Student: How does a nanobody grip a surface where exposed aromatic rings sit among acidic and basic side chains? That is the problem posed by this site on 50S ribosomal protein L25 from Buchnera aphidicola.

The target sequence is MITLNAIQRYNCGTGYSRRLRKIYHQLPGIIYGVNLIKKPLLISLIHDKVFYLQEKNEFYSEDLLLIVNKNKFFVRVKEIQRHAFKLNILHIDFISIKI

The starting nanobody is EVQLVESGGGLVQAGGSLRLSCAASGRTLEGFLFGWFRQAPGKERTFVARILSPKGLTYYADSVKGRFTISRDNAKNTVYLQMNSLKPEDTAIYYCAALDLKSPSDEFQYWGQGTQVTVSS

Predicted starting complex, target first:
Amino acid sequence: MITLNAIQRYNCGTGYSRRLRKIYHQLPGIIYGVNLIKKPLLISLIHDKVFYLQEKNEFYSEDLLLIVNKNKFFVRVKEIQRHAFKLNILHIDFISIKI
Amino acid sequence: EVQLVESGGGLVQAGGSLRLSCAASGRTLEGFLFGWFRQAPGKERTFVARILSPKGLTYYADSVKGRFTISRDNAKNTVYLQMNSLKPEDTAIYYCAALDLKSPSDEFQYWGQGTQVTVSS
Repeated sequence: MITLNAIQRYNCGTGYSRRLRKIYHQLPGIIYGVNLIKKPLLISLIHDKVFYLQEKNEFYSEDLLLIVNKNKFFVRVKEIQRHAFKLNILHIDFISIKI
Repeated sequence: EVQLVESGGGLVQAGGSLRLSCAASGRTLEGFLFGWFRQAPGKERTFVARILSPKGLTYYADSVKGRFTISRDNAKNTVYLQMNSLKPEDTAIYYCAALDLKSPSDEFQYWGQGTQVTVSS
């Protein structure tokens, strides 16, 4: 099962979060279908991991595990937005699935 | 299972240039992110540059943008760091590192032993 680490976007910055931003290009994302109030979960991922995975069929055809600040979410890719001119991803959306 | 060996370090005058090499060996290196880090005496190891194989997507620390260029020779399984306009502040041990992008880890997993770069004024 493909596994990705993510962090919530609007939490207070940590030393870990700051170090990651110095090393890795951050990719904004959203998990839809989370919690009883149906608010989407706003996340940040390591761009280069998603950029590598986006060309793999398994990324789209199989369930994924997202670990967001130690909480586990089983998801499917909903949408990817790519830059028109550069080799990079702008945004990625997921849909949560029940275990 | 991946081994990284740096070379090309040495003593150079300020304003000079130097090219570091990182020879990677082991299994197929498809899906690896390669990076250069550096550590000055008494300081933490800091990020310099990274390159995503095979697409060649690059990213640089602000302190080296426009002066350093990371590149890769796929035929030789070698990653390079071209360092131009060197400053005394660039003096450090330079490390090559690799991350398997299929791994869930956010940390670089494989490290070389380092090569010393000394920039004199």

Tutor: It has to cover the rings while finding partners for the polar groups it buries. Every structure and outcome we discuss is computed rather than measured, so real binding may differ. Numbering is sequential along each chain, and the reference is the best design so far.

Student: What does L99→G + S105→I + D106→G do to the starting binder?

Tutor: It scores far below it, with no reliable pose. In the original CDR3, L99 rests on target Y24 and the S105 backbone hydrogen-bonds to target K49. Binder D106 forms a salt bridge with that lysine and hydrogen bonds with target Y16 and Y24. Glycines remove side chains and may loosen the loop, but no single substitution can be blamed.

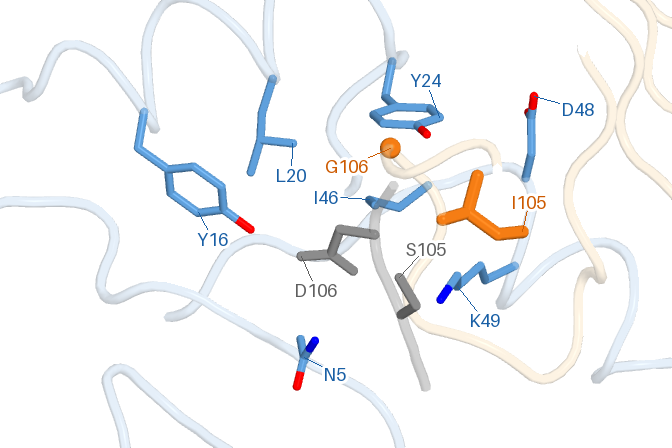
D106→G and S105→I on the earlier pose, with old side chains gray, new ones orange, and target residues including Y16, Y24 and K49 blue. These views use one predicted model apiece and draw its polar contacts as dashes; the text counts only contacts that most of the models share.

Student: And R50→I in CDR2?

Tutor: It is predicted to bind much more weakly. Arginine hydrogen-bonds to the backbone of target I23, lies against Y24 and pairs with D48. Isoleucine can make neither polar contact, which may be why its placement is uncertain.

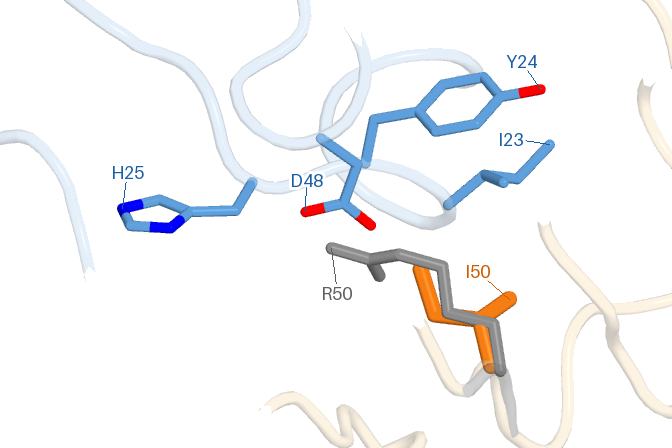
R50→I on the earlier pose, near target I23, Y24 and D48.

Student: What about P54→N + L57→I + K102→E?

Tutor: This variant scores above the start and becomes the reference. Binder K102 simply leans on target Y52, whereas glutamate also hydrogen-bonds to it and forms a salt bridge with target K56, plausibly turning repulsion into attraction. Binder I57 keeps target L87 and adds F51, while binder N54 grazes target Y52 and E55, where proline has no lasting contact. The credit belongs to the set.

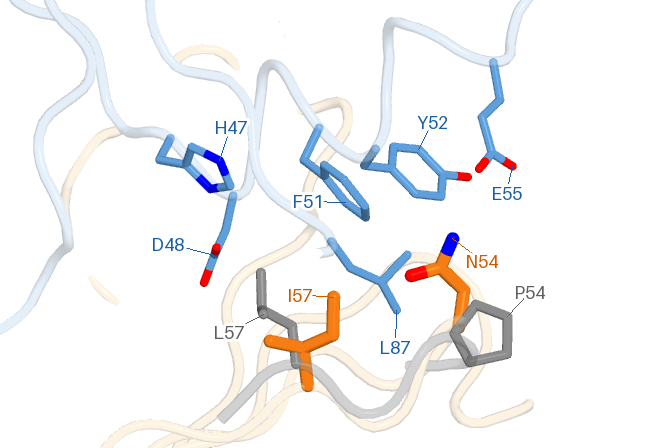
L57→I and P54→N with target F51, Y52, E55 and L87.

Student: From there, how does K55→N + L101→W + D106→Q fare?

Tutor: It scores far below the reference and has no dependable pose. Binder K55 and D106 lose the charges that pair with target E55 and K49, and tryptophan may crowd leucine's place against target K49 and Y52.

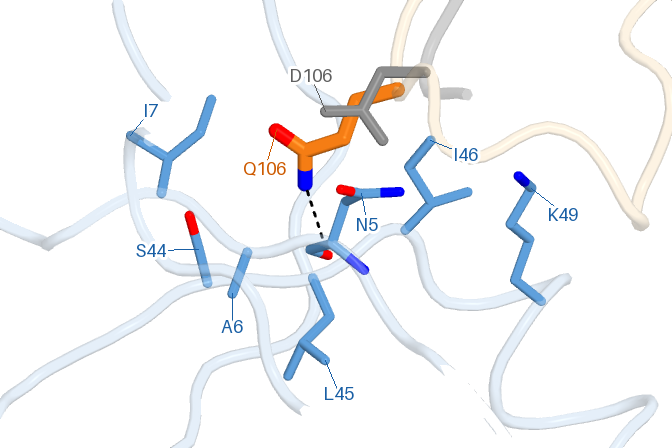
D106→Q with target N5, I46 and K49.

Student: And G31→D + R50→Y + D106→Y?

Tutor: Predicted binding is much weaker. Binder G31 only brushes target Y52, but the two tyrosines replace the salt-bridge partners of target D48 and K49. Without a trustworthy pose, lost charge pairing is only a possible cause.

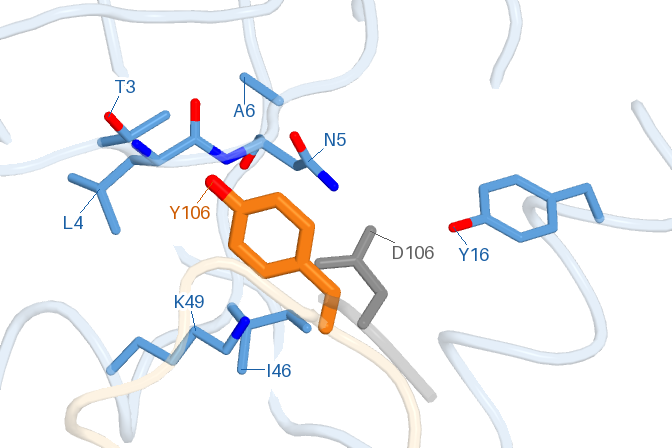
D106→Y on the earlier pose, near target N5, Y16 and K49.

Student: What happens with L33→I + I57→S + Y59→W?

Tutor: It scores below the reference. Binder W59 sits against target I23, which tyrosine hardly reaches. However, serine gives up isoleucine's packing on target F51 and L87, and binder I33 keeps target Y24 but loses D48. The losses appear to outweigh the gain.

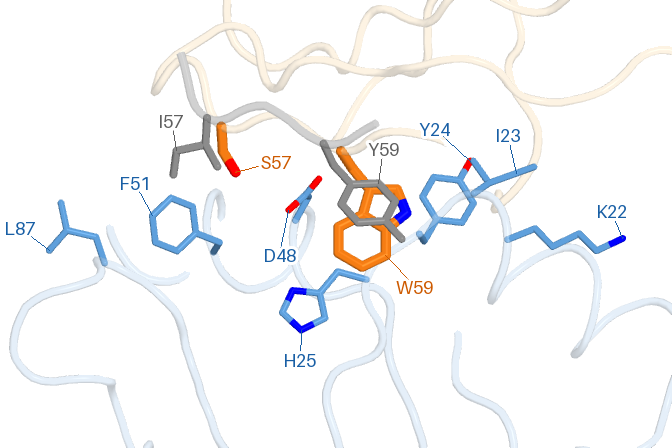
Y59→W and I57→S with target I23, F51 and L87.

Student: And L33→V alone?

Tutor: That scores far below the reference. This CDR1 leucine spans target Y24 and D48, but the shorter valine reaches only D48. Contact with the ring seems to matter.

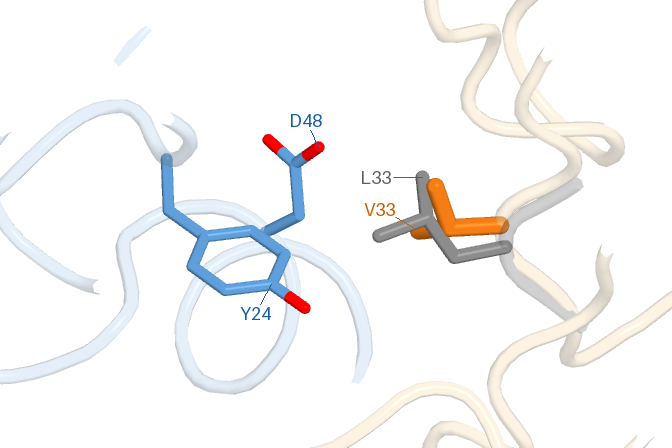
L33→V with target Y24 and D48.

Student: How about L33→V + L52→E + F108→L?

Tutor: It is predicted to bind far more weakly, and its pose is unresolved. Valine is already costly alone. In addition, a charge replaces the leucine against target F51, and binder position 108 loses the ring that meets target Y24.

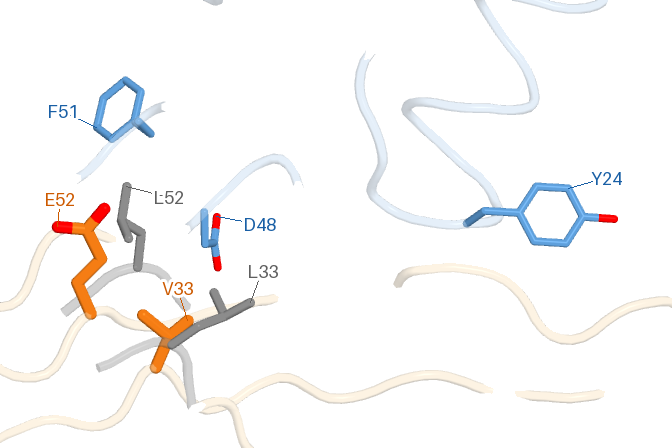
L33→V and L52→E with target Y24, D48 and F51.

Student: What of L33→D + Y59→R + E107→D?

Tutor: This also scores far below the reference, with no settled placement. Binder Y59 only skims target I23, as binder E107 does target Y16 and Y24. Aspartate at 33 would put an acid beside target D48 in place of nonpolar packing, a plausible cause that is not isolated here.

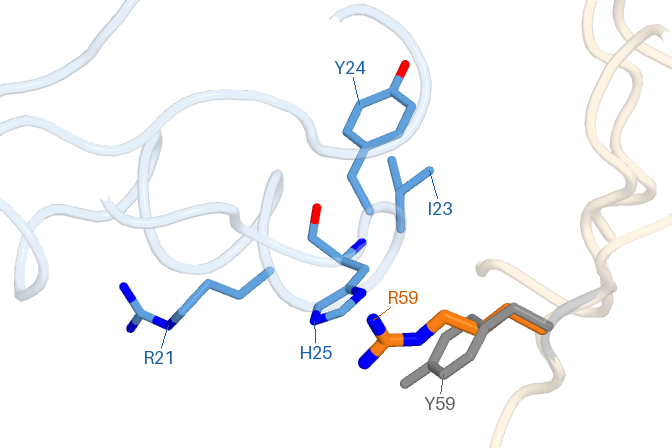
Y59→R on the earlier pose, near target R21, I23 and H25.

Student: And E102→K + S105→A + F108→D?

Tutor: Much weaker binding is predicted. Lysine undoes the charge pairing with target K56, and aspartate replaces the ring against target Y24. Alanine could in principle keep serine's backbone bond to target K49, but the pose is too uncertain to tell.

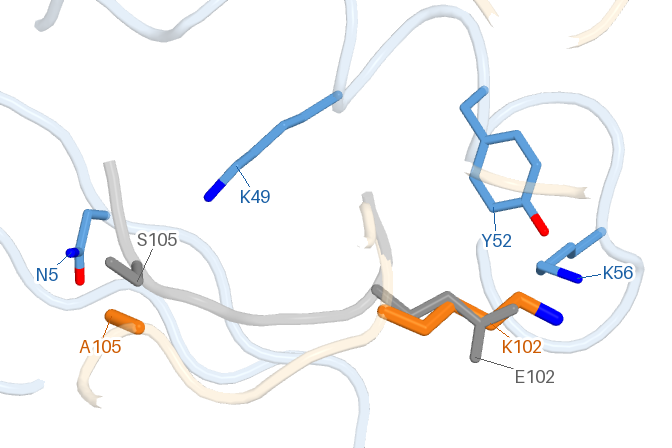
E102→K and S105→A on the earlier pose, near target K49, Y52 and K56.

Student: What does L101→Y do?

Tutor: It scores far below the reference. Tyrosine keeps leucine's contacts with target K49 and Y52 and adds D48, but neighboring binder E102 loses its hydrogen bond to target Y52 and its packing on Y52 and K56. The larger ring apparently disturbs its neighbor.

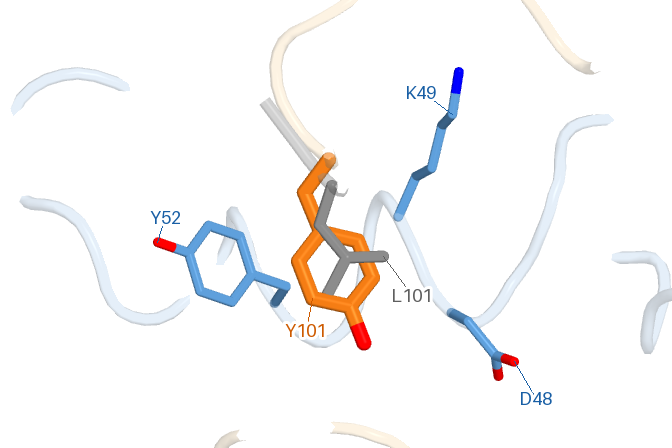
L101→Y with target D48, K49 and Y52.

Student: And L33→K + P104→Y + F108→L?

Tutor: The variant is expected to bind much more weakly, and no convincing pose emerges. Binder L33 and F108, which both touch target Y24, change together, while a bulky ring replaces the proline against target T3. Their effects cannot be separated.

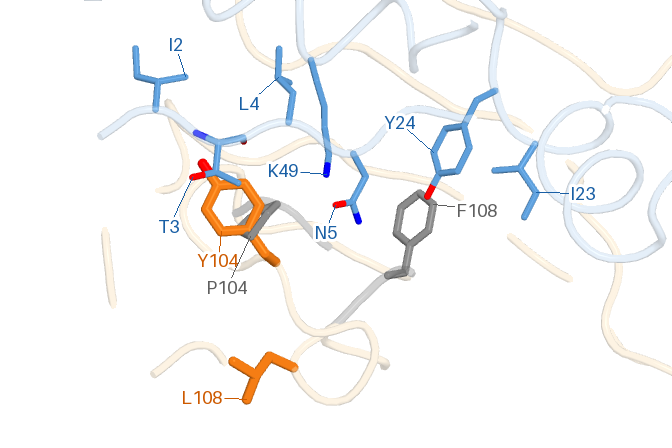
P104→Y and F108→L on the earlier pose, near target T3, N5 and Y24.

Student: How does L52→F compare?

Tutor: It scores below the reference. Phenylalanine retains target F51 and adds Y52, while binder D106 loses its packing on target N5. These contacts do not clearly explain the drop.

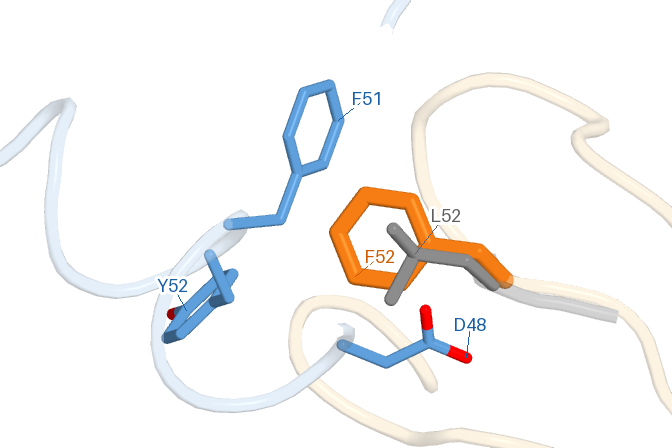
L52→F with target D48, F51 and Y52.

Student: And R50→F?

Tutor: Predicted binding is far weaker, with no reliable pose. Like isoleucine, phenylalanine offers nothing polar to the backbone of target I23 or to D48, so nonpolar bulk seems a poor substitute for arginine.

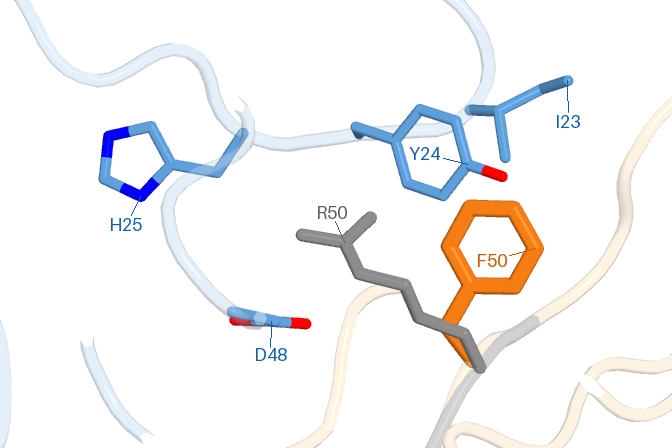
R50→F on the earlier pose, near target I23, Y24 and D48.

Student: What about L33→W?

Tutor: It scores far below the reference and cannot be placed with confidence. Tryptophan is probably too large for leucine's space by target Y24 and D48, just as valine seems too short.

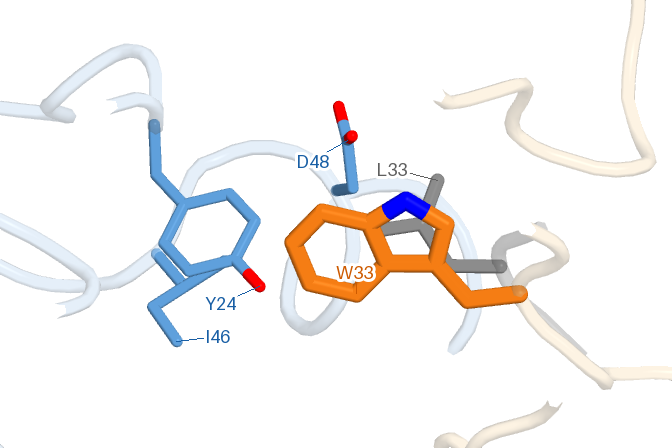
L33→W with target Y24, I46 and D48.

Student: And F108→L by itself?

Tutor: It is predicted to bind more weakly. Phenylalanine lies against target Y24, whereas leucine only grazes it, suggesting that the ring's reach is useful.

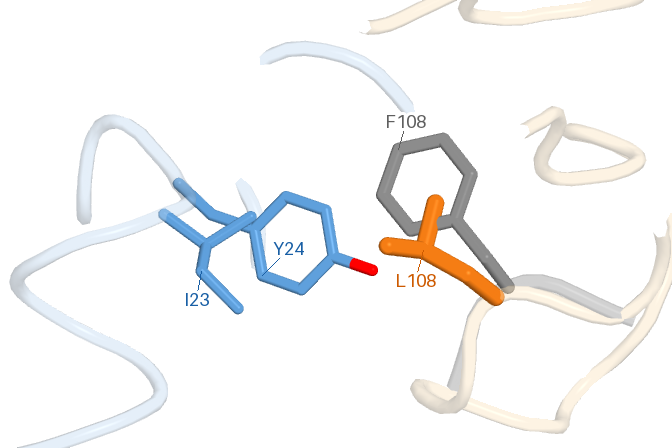
F108→L with target I23 and Y24.

Student: How does D106→Y do alone?

Tutor: It scores far below the reference. Tyrosine adds packing on target I7 and Y16 and a hydrogen bond to the A6 backbone. But the salt bridge to target K49 and the hydrogen bond to Y16 disappear, as does the backbone bond from binder P104 to that lysine. Extra packing apparently cannot replace this polar network.

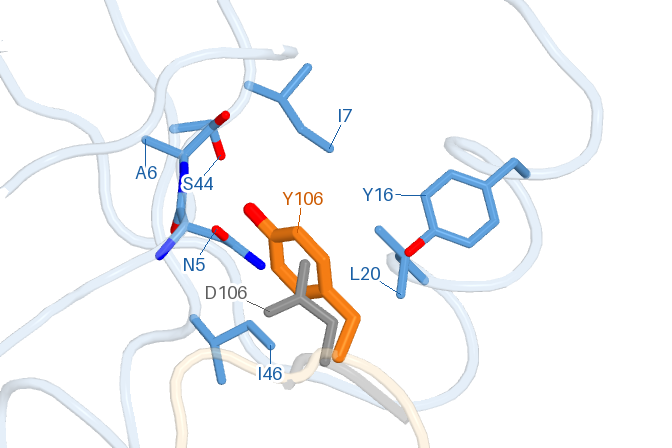
D106→Y with target N5, A6, I7 and Y16.

Student: And P104→V?

Tutor: It is predicted to bind more tightly and becomes the reference. Like proline, valine touches target T3 and makes backbone hydrogen bonds to N5 and K49. Binder L101 gains contact with target D48, but that also happens in lower-scoring variants, so the contacts leave the gain unexplained.

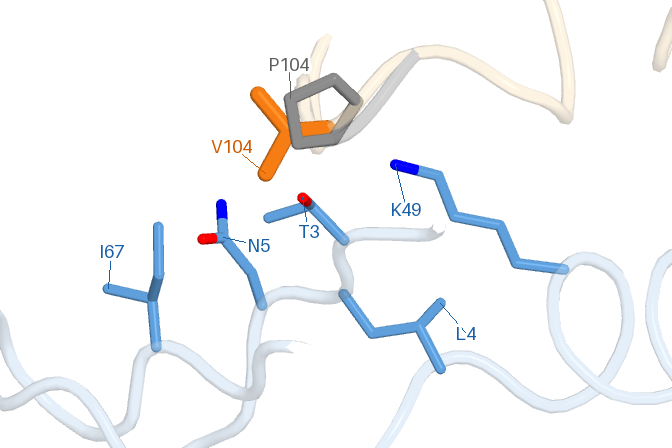
P104→V with target T3, N5 and K49.

Student: What does R50→H do?

Tutor: It scores level with the reference, so arginine stays. Histidine keeps the hydrogen bond to the backbone of target I23 and packs against that residue, but loses the D48 salt bridge and a hydrogen bond that arginine now makes to target H25. Binder Y59 gains packing on target I23 and Y24. The salt bridge thus looks replaceable. A well-placed donor may matter more, one that isoleucine and phenylalanine lack and tyrosine may misplace.

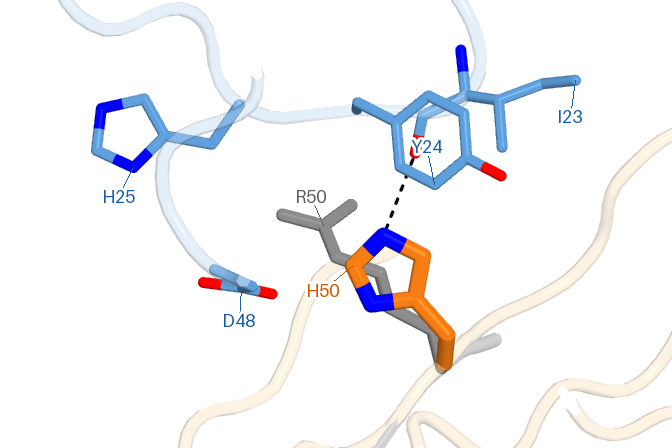
R50→H with target I23, H25 and D48.

Student: Which design comes out best overall?

Tutor: The one carrying P54→N + L57→I + K102→E + P104→V. It scores far above the start, with moderate confidence in its predicted interface.

Its sequence is EVQLVESGGGLVQAGGSLRLSCAASGRTLEGFLFGWFRQAPGKERTFVARILSNKGITYYADSVKGRFTISRDNAKNTVYLQMNSLKPEDTAIYYCAALDLESVSDEFQYWGQGTQVTVSS

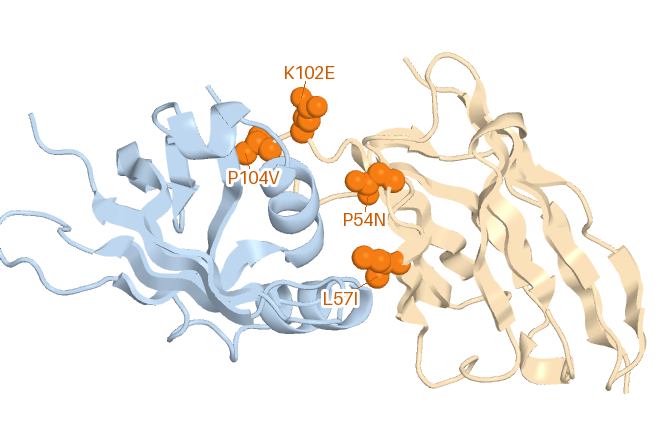
The final complex, with the target pale blue, the binder pale orange and side chains that differ from the start as orange spheres.

Student: So what does this target want from a binder?

Tutor: The predictions favor closely fitted nonpolar cover for target I23 and Y24, notably leucine at binder position 33 and phenylalanine at 108, with arginine or histidine at 50 to bond to the target backbone. Around target K49, they favor binder D106 and the backbone bonds from positions 103 to 105, with valine over proline at 104. Along target F51 and Y52, they favor binder L52 and L101 over aromatic replacements, plus N54, I57 and E102 as a set, with the glutamate facing target K56.

They argue against shrinking or enlarging binder L33, making position 50 nonpolar, or trading the polar contacts of D106 for more packing.